# Side-chain replacements in a minibinder against bacterial ubiquinone biosynthesis O-methyltransferase

The target was bacterial ubiquinone biosynthesis O-methyltransferase, with the sequence: MNTSSNADPRELDKFGELAHRWWDPNSEFRPLHDINPARLAWIDAHAGLEGKRAIDIGCGGGLLSEGMAALGAQVTGIDLSEKALSIARLHLYESGQTVDYRLISAEAMAAEAPAGFDLVTCLEMLEHVPDPASTVAACAQLVKPGGQVFLSTINRNPKAYLLAVVGAEYVFNLLPRGTHDYTRFLKPAELARLCRDAGLEVLEITGLRYNPLKRDASIGADTDVNYLLRARRNA

The starting minibinder, 71 residues long, had the sequence: SLRREVAELLAEARRELSAPEHRELFNFIYLLAQALRRYLDRNGETTPKSAAHVAQFRRAVEESIALARAQ

Predicted structure:
């Protein structure tokens, strides 16, 4: 017989603990927290977040989305993981930020709100999708003419694959199995071509360096493991 | 009221997500509802943020029901 709620207290406690740890900068999720200031500063420097409408594609538990909201953007976060979005929504009640979270694909969102955003972010997501060209095209459709698209992903080389396997053990509960498919990793030139095919002008390709022992991250020229690309939709 | 709307939405989710295969979806909705009730206790029901949080909770319920029906 169900109680007054159809929920098992032990399952609720386990999920609540995961949600808390996801947002704890000293937990097993600390690499996400450690790299976020560098990525956020890079986006803000190039797009200017204050007063802008931003969409965060593959927003996960909401770390970048809330960061952009704290810098004055009106943020929509989208993801296909209801677990990740539940973590993100729970944190909104604690942080006091306002982010509009949607369980929707990039492609469906593009059909709903074409040219609806001043900027689009799609960070560390493309290696998880079966058709990255479709997702990049959706990013191009979502951004206003003259707006920017900010992408990051893991490079296809052996060093990046090894580090992705180690990192995934810390975030395994949020990612489906098969997220370490090396053949889905994109080299920088391949992502640049997808962007150009979608009608985006590639403005910059750069790297993200992260030292987990010193817990520092910076934007720089080394693209061996992770790289970032920013592009603009022409008028 | 916003508190009544949260209660009505949770009751709808309980009915629509009652099958054993939908238990995880309902657990998420239940946790969100309880956290949102605490938020409303702390912050009241008359602010734009409170209204926005309840509107987003409604969307979460609708999304979960749609997922359950697509299975």

All structures and binding effects described here were predicted by computation, and none was measured experimentally.

## The binder's loops and the contacts around target Glu82 and Arg89

The first mutant, S18L, replaced a binder loop serine that had no steady contact with the target. The replacement was predicted to make the binder bind far better, and this mutant became the parent sequence. Leu18 only grazed target Asn6, a contact too slight to explain so large a gain.

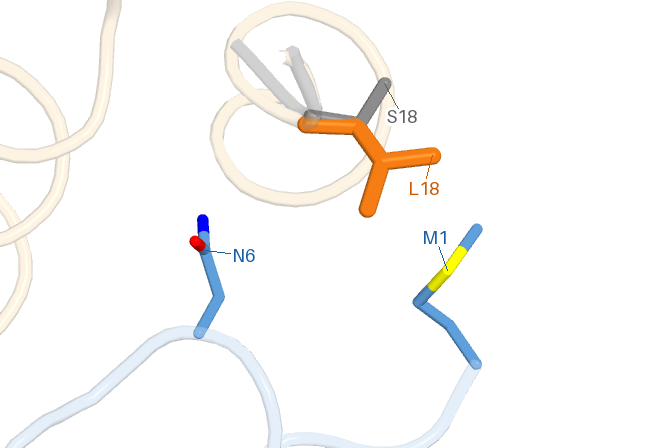
S18L near target Met1 and Asn6, with the old side chain in gray, the new one in orange and target residues in blue. The close-ups each come from a single predicted structure, whose polar contacts are dashed; a bond that most other predictions lack is treated as absent in the text.

E63D shortened a glutamate in binder helix 3 that formed a salt bridge with target Arg89, packed against target Leu103 and hydrogen-bonded to that leucine's backbone. Adding it was expected to make binding far weaker, and it was discarded. No reliable bound arrangement emerged, possibly because aspartate, one methylene shorter, could not reach the same partners.

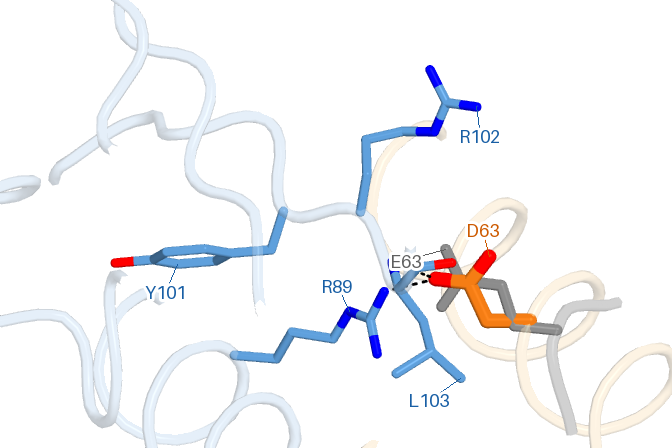
E63D with target Arg89, Tyr101, Arg102 and Leu103.

L32M altered a leucine in binder helix 2 that lay against target Arg89 and Leu90. Set against the parent sequence, the mutant was predicted to bind far more weakly, so leucine stayed. Met32 kept both contacts and added target Ser86 and Tyr93, while binder Gln56 lost its hydrogen bond to the backbone of target Tyr101. Contacts were also gained elsewhere, leaving the large penalty without a clear explanation.

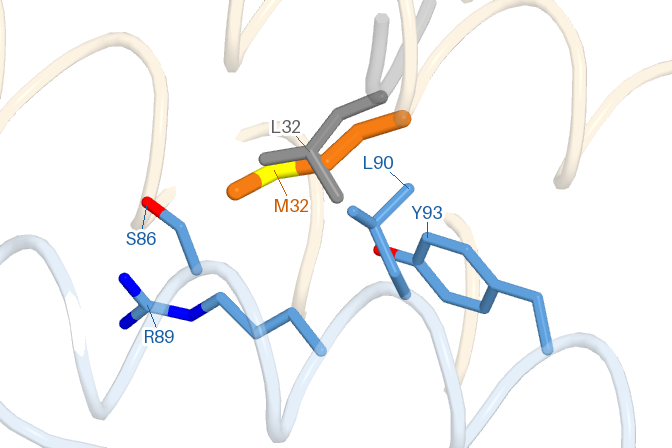
L32M with target Ser86, Arg89, Leu90 and Tyr93.

L32E exchanged the same leucine for an acidic residue. Compared with the parent sequence, it produced far looser predicted binding and was not kept. The complex could not be modelled with confidence, so any cost of burying a charge in this background remained conjecture.

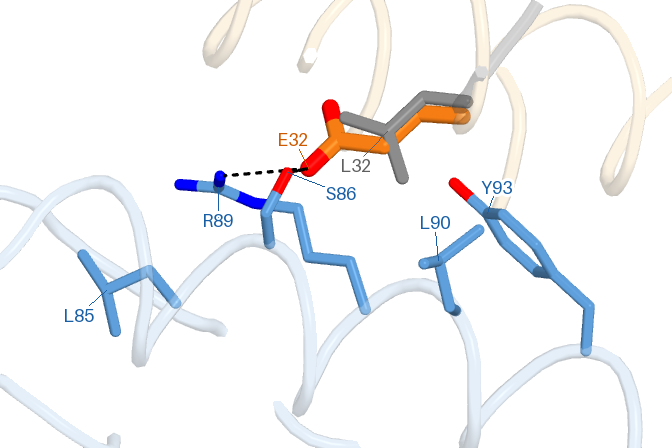
L32E with target Ser86, Arg89, Leu90 and Tyr93.

F28R/P48E changed binder Phe28, which rested on target Phe15, Glu82, Lys83 and Ser86 from helix 2, and binder Pro48, a helix 3 residue without steady target contact. This binder was a far weaker predicted hit than the parent sequence and was dropped. It had no dependable placement on the target, and the effects of the two replacements could not be separated.

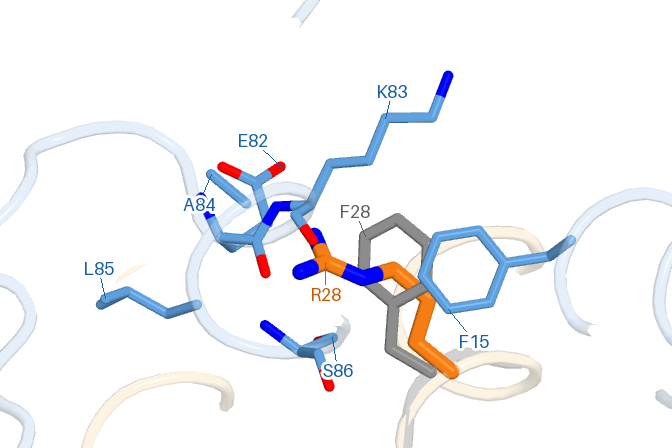
F28R, laid onto the earlier design's pose, with target Phe15, Glu82, Lys83 and Ser86.

F28R/T46D paired the same arginine with a replacement at binder Thr46, a loop residue lacking steady target contact. The pair was predicted to make the binder bind better, and both entered the parent sequence. Arg28 preserved the phenylalanine's packing and added a salt bridge to target Glu82, as suits a long aliphatic stem with a charged tip. Asp46 made no lasting contact, and binder Arg42 gained a hydrogen bond to the backbone of target Tyr93. The new bridge may have helped, but F28R was never tested alone and had fared badly alongside P48E.

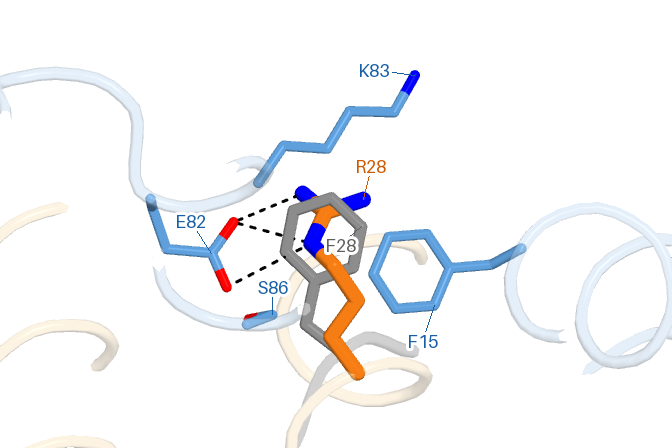
F28R with target Phe15, Glu82, Lys83 and Ser86.

P20I replaced a binder loop proline that made no consistent contact with the target. Adding it was expected to weaken binding greatly, and proline was retained. No confident complex was obtained. Proline restricts backbone rotation, so it may have served to shape the loop leading into helix 2.

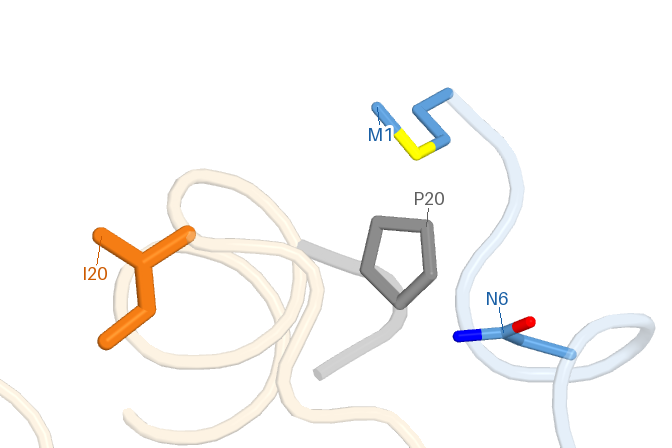
P20I, laid onto the earlier design's pose, near target Met1 and Asn6.

## Helix 3 along the target strand

R59Y/A60Q changed adjacent residues of binder helix 3. Arg59 had formed a salt bridge with target Asp100, hydrogen-bonded to the backbone of target Tyr101 and lain against the like-charged target Arg102, while Ala60 touched target Arg89. The mutant and the parent sequence were predicted to bind about equally, so the parent stood. Tyr59 packed against Arg102, and Gln60 kept the Arg89 contact and added a hydrogen bond to target Ser86. That bond and the relief of charge repulsion may have offset the loss of Arg59's polar contacts and of the salt bridge between binder Arg23 and target Glu11.

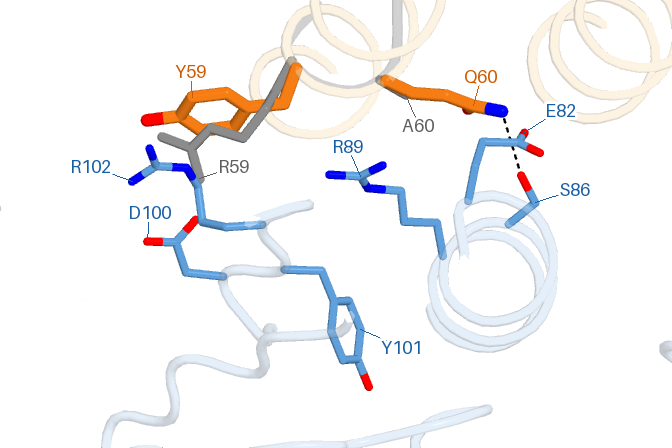
R59Y/A60Q with target Ser86, Arg89, Asp100, Tyr101 and Arg102.

A52K put a long, charged side chain where a helix 3 alanine had only brushed target Thr98. Relative to the parent sequence, it produced far looser predicted binding and was rejected. The binder could not be placed reliably, perhaps because lysine crowded the target loop.

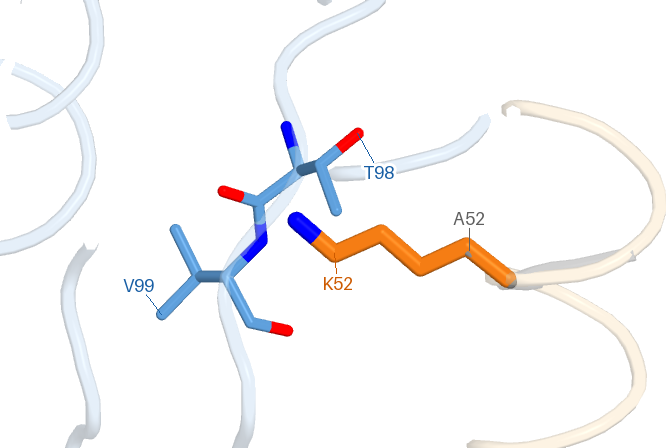
A52K, laid onto the earlier design's pose, with target Thr98 and Val99.

E63R reversed the charge of the binder glutamate that engaged target Arg89 and Leu103. The resulting binder was a far weaker predicted hit than the parent sequence and was set aside. No trustworthy complex was modelled, although repulsion from target Arg89 and Arg102 was a plausible cause.

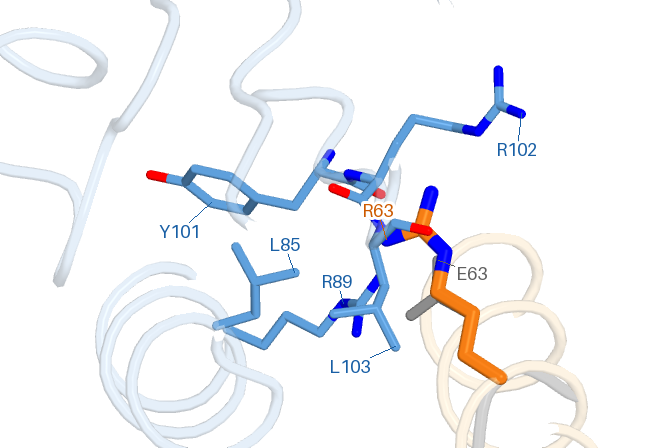
E63R, laid onto the earlier design's pose, with target Arg89, Arg102 and Leu103.

## The two ends of helix 2

L18Q/R42H altered binder Leu18, which lightly touched target Thr3 and Asn6 from the loop, and binder Arg42, which hydrogen-bonded to the backbone of target Tyr93. The pair was predicted to make the binder bind far worse and was not carried forward. Neither new residue held a steady target contact. The binder shifted, and its Arg23, Leu31 and Leu67 lost contacts with target Glu11, Leu12 and Leu103, respectively. Either the loss of the hydrophobic leucine or the shorter reach of histidine could have contributed.

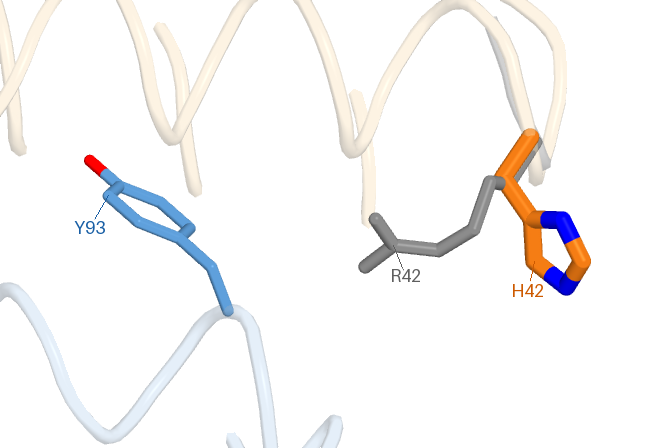
R42H with target Tyr93.

R23M removed the charge from a helix 2 arginine that packed against target Glu11 and formed a salt bridge with it. Adding this replacement was expected to make binding weaker, so arginine remained. Met23 made no persistent target contact, and binder Glu24 now lay close to the like-charged target Glu11. An attraction thus appeared to have been traded for a repulsion.

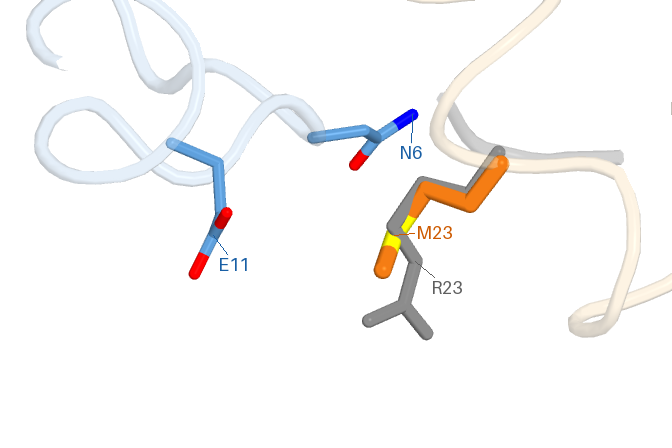
R23M with target Asn6 and Glu11.

## The polar network from target Ser86 to Leu103

Q56L replaced a helix 3 glutamine that hydrogen-bonded to target Arg89, Asp100 and the Tyr101 backbone, and packed against the latter two residues. Against the parent sequence, the mutant was predicted to bind far more weakly, and it was discarded. It yielded no confident binding geometry. Leucine is similar in size but its side chain cannot form hydrogen bonds, which suggested that the amide mattered.

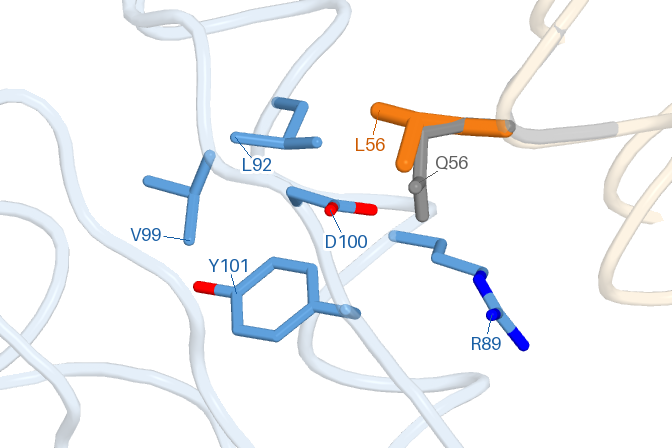
Q56L, laid onto the earlier design's pose, with target Arg89, Val99, Asp100 and Tyr101.

L32E was then made in the parent sequence carrying F28R/T46D, where binder Leu32 still lay against target Arg89 and Leu90. Compared with that parent, it produced tighter predicted binding and was adopted. Glu32 retained the packing, added packing and a hydrogen bond with target Ser86, and formed a salt bridge with Arg89. It seemed to take over that arginine, to which binder Gln56 lost a hydrogen bond and binder Glu63 a salt bridge. Binder Ala35 also lost contact with target Tyr93.

Only F28R/T46D distinguished this mutant from the earlier, unfavorable L32E. The positive charge of binder Arg28, one helical turn away, may have made room electrostatically for the carboxylate, although a role for Asp46 could not be excluded.

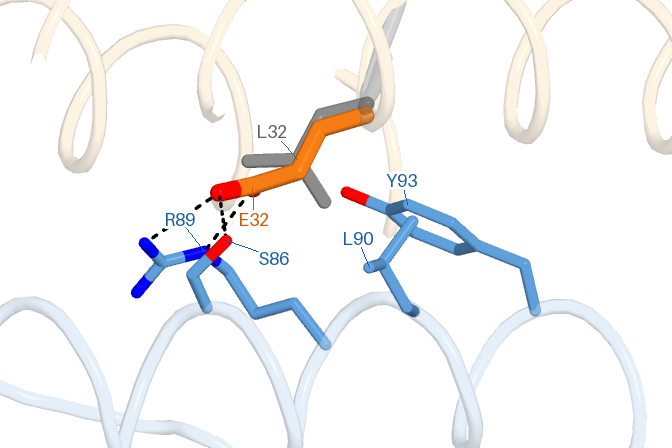
L32E with target Ser86, Arg89, Leu90 and Tyr93.

E63Q neutralized binder Glu63, which now packed against target Leu103 and hydrogen-bonded to its backbone without bridging to Arg89. This binder was a weaker predicted hit than the parent sequence and was not retained. Gln63 kept both Leu103 contacts, but binder Arg59 lost its packing against target Arg102, and binder Glu32 came close to the like-charged target Glu82. The charge at position 63 may therefore have helped to seat the binder even without a salt bridge.

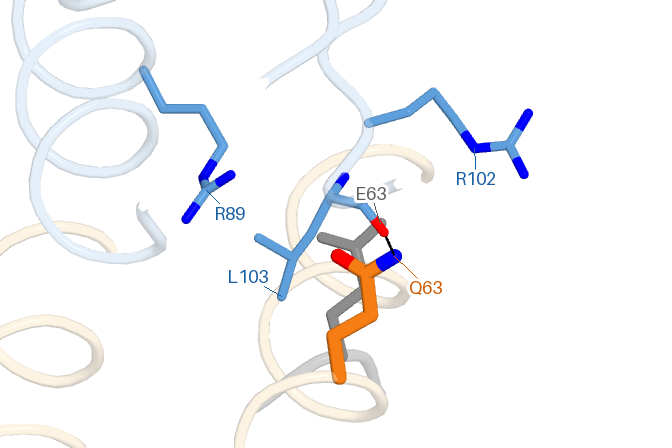
E63Q with target Arg89, Arg102 and Leu103.

R59H shortened the binder arginine that contacted target Asp100, Tyr101 and Arg102. It was predicted to make the binder bind worse, and the parent sequence was unchanged. His59 had no stable target contact, and the bridge from binder Arg23 to target Glu11 disappeared. Similar losses had been tolerated in R59Y/A60Q, possibly because that mutant offered packing and a hydrogen bond in return.

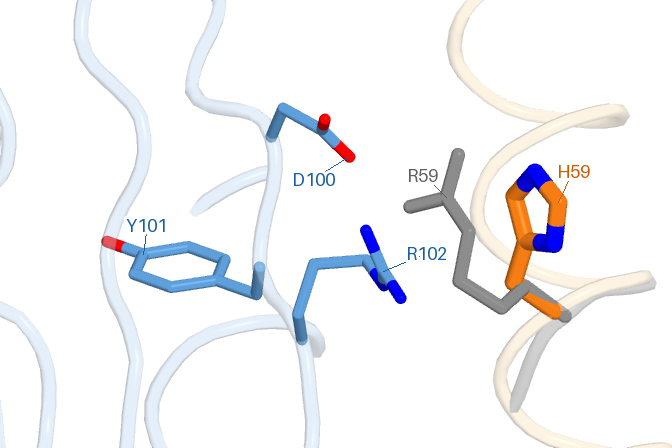
R59H with target Asp100, Tyr101 and Arg102.

E63V put a short, branched hydrophobic residue in place of the binder glutamate that held target Leu103. Adding it was expected to make binding far weaker, and it was rejected. No reliable complex emerged. Valine's side chain cannot hydrogen-bond to the target backbone and is poorly suited to helices, and either property might have been responsible.

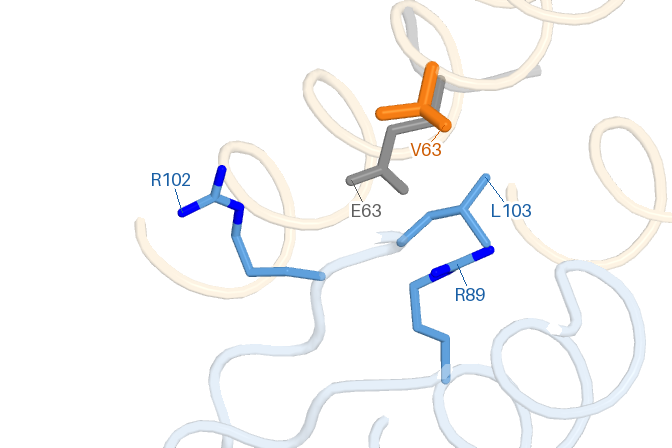
E63V, laid onto the earlier design's pose, with target Arg89, Arg102 and Leu103.

## The interface as a whole

The best design carried S18L/F28R/L32E/T46D. It had a confidently modelled interface and was predicted to bind far better than the starting minibinder.

Its sequence was: SLRREVAELLAEARRELLAPEHRELFNRIYLEAQALRRYLDRNGEDTPKSAAHVAQFRRAVEESIALARAQ

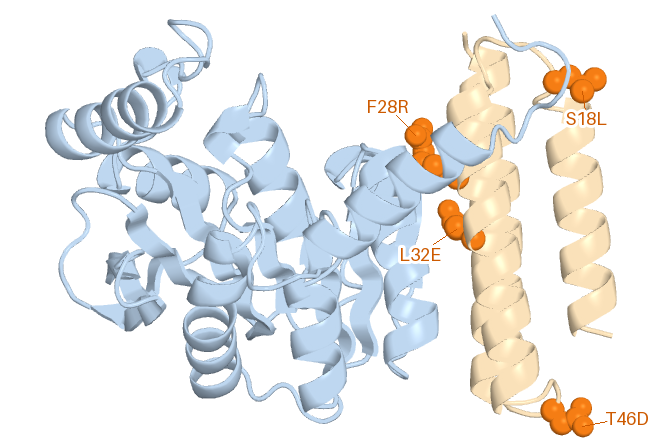
The whole final complex, with the target in pale blue, the binder in pale orange and the side chains that differ from the start as orange spheres.

On binder helix 2, the predictions favored long, charged side chains facing opposite charges: Arg23 at target Glu11, Arg28 at target Glu82 and Glu32 at target Arg89. Context mattered, since Arg28 was favored together with Asp46, and Glu32 only once both were present. Hydrophobic packing came from binder Tyr30 and Leu31 around target Leu12, and from binder Leu36 and Tyr39 on target Tyr93, although these positions were not varied.

On helix 3, the predictions favored polar side chains able to reach the backbone of the target strand, namely Gln56, Arg59 and Glu63, with Tyr59/Gln60 a comparable alternative to Arg59/Ala60. They also favored Leu18 and Pro20 in the binder loop, despite little or no target contact. They disfavored shortening, neutralizing or reversing the charge of Glu63, as well as methionine at binder position 23 or 32, lysine at 52, leucine at 56, histidine at 59, and the pairs F28R/P48E and L18Q/R42H.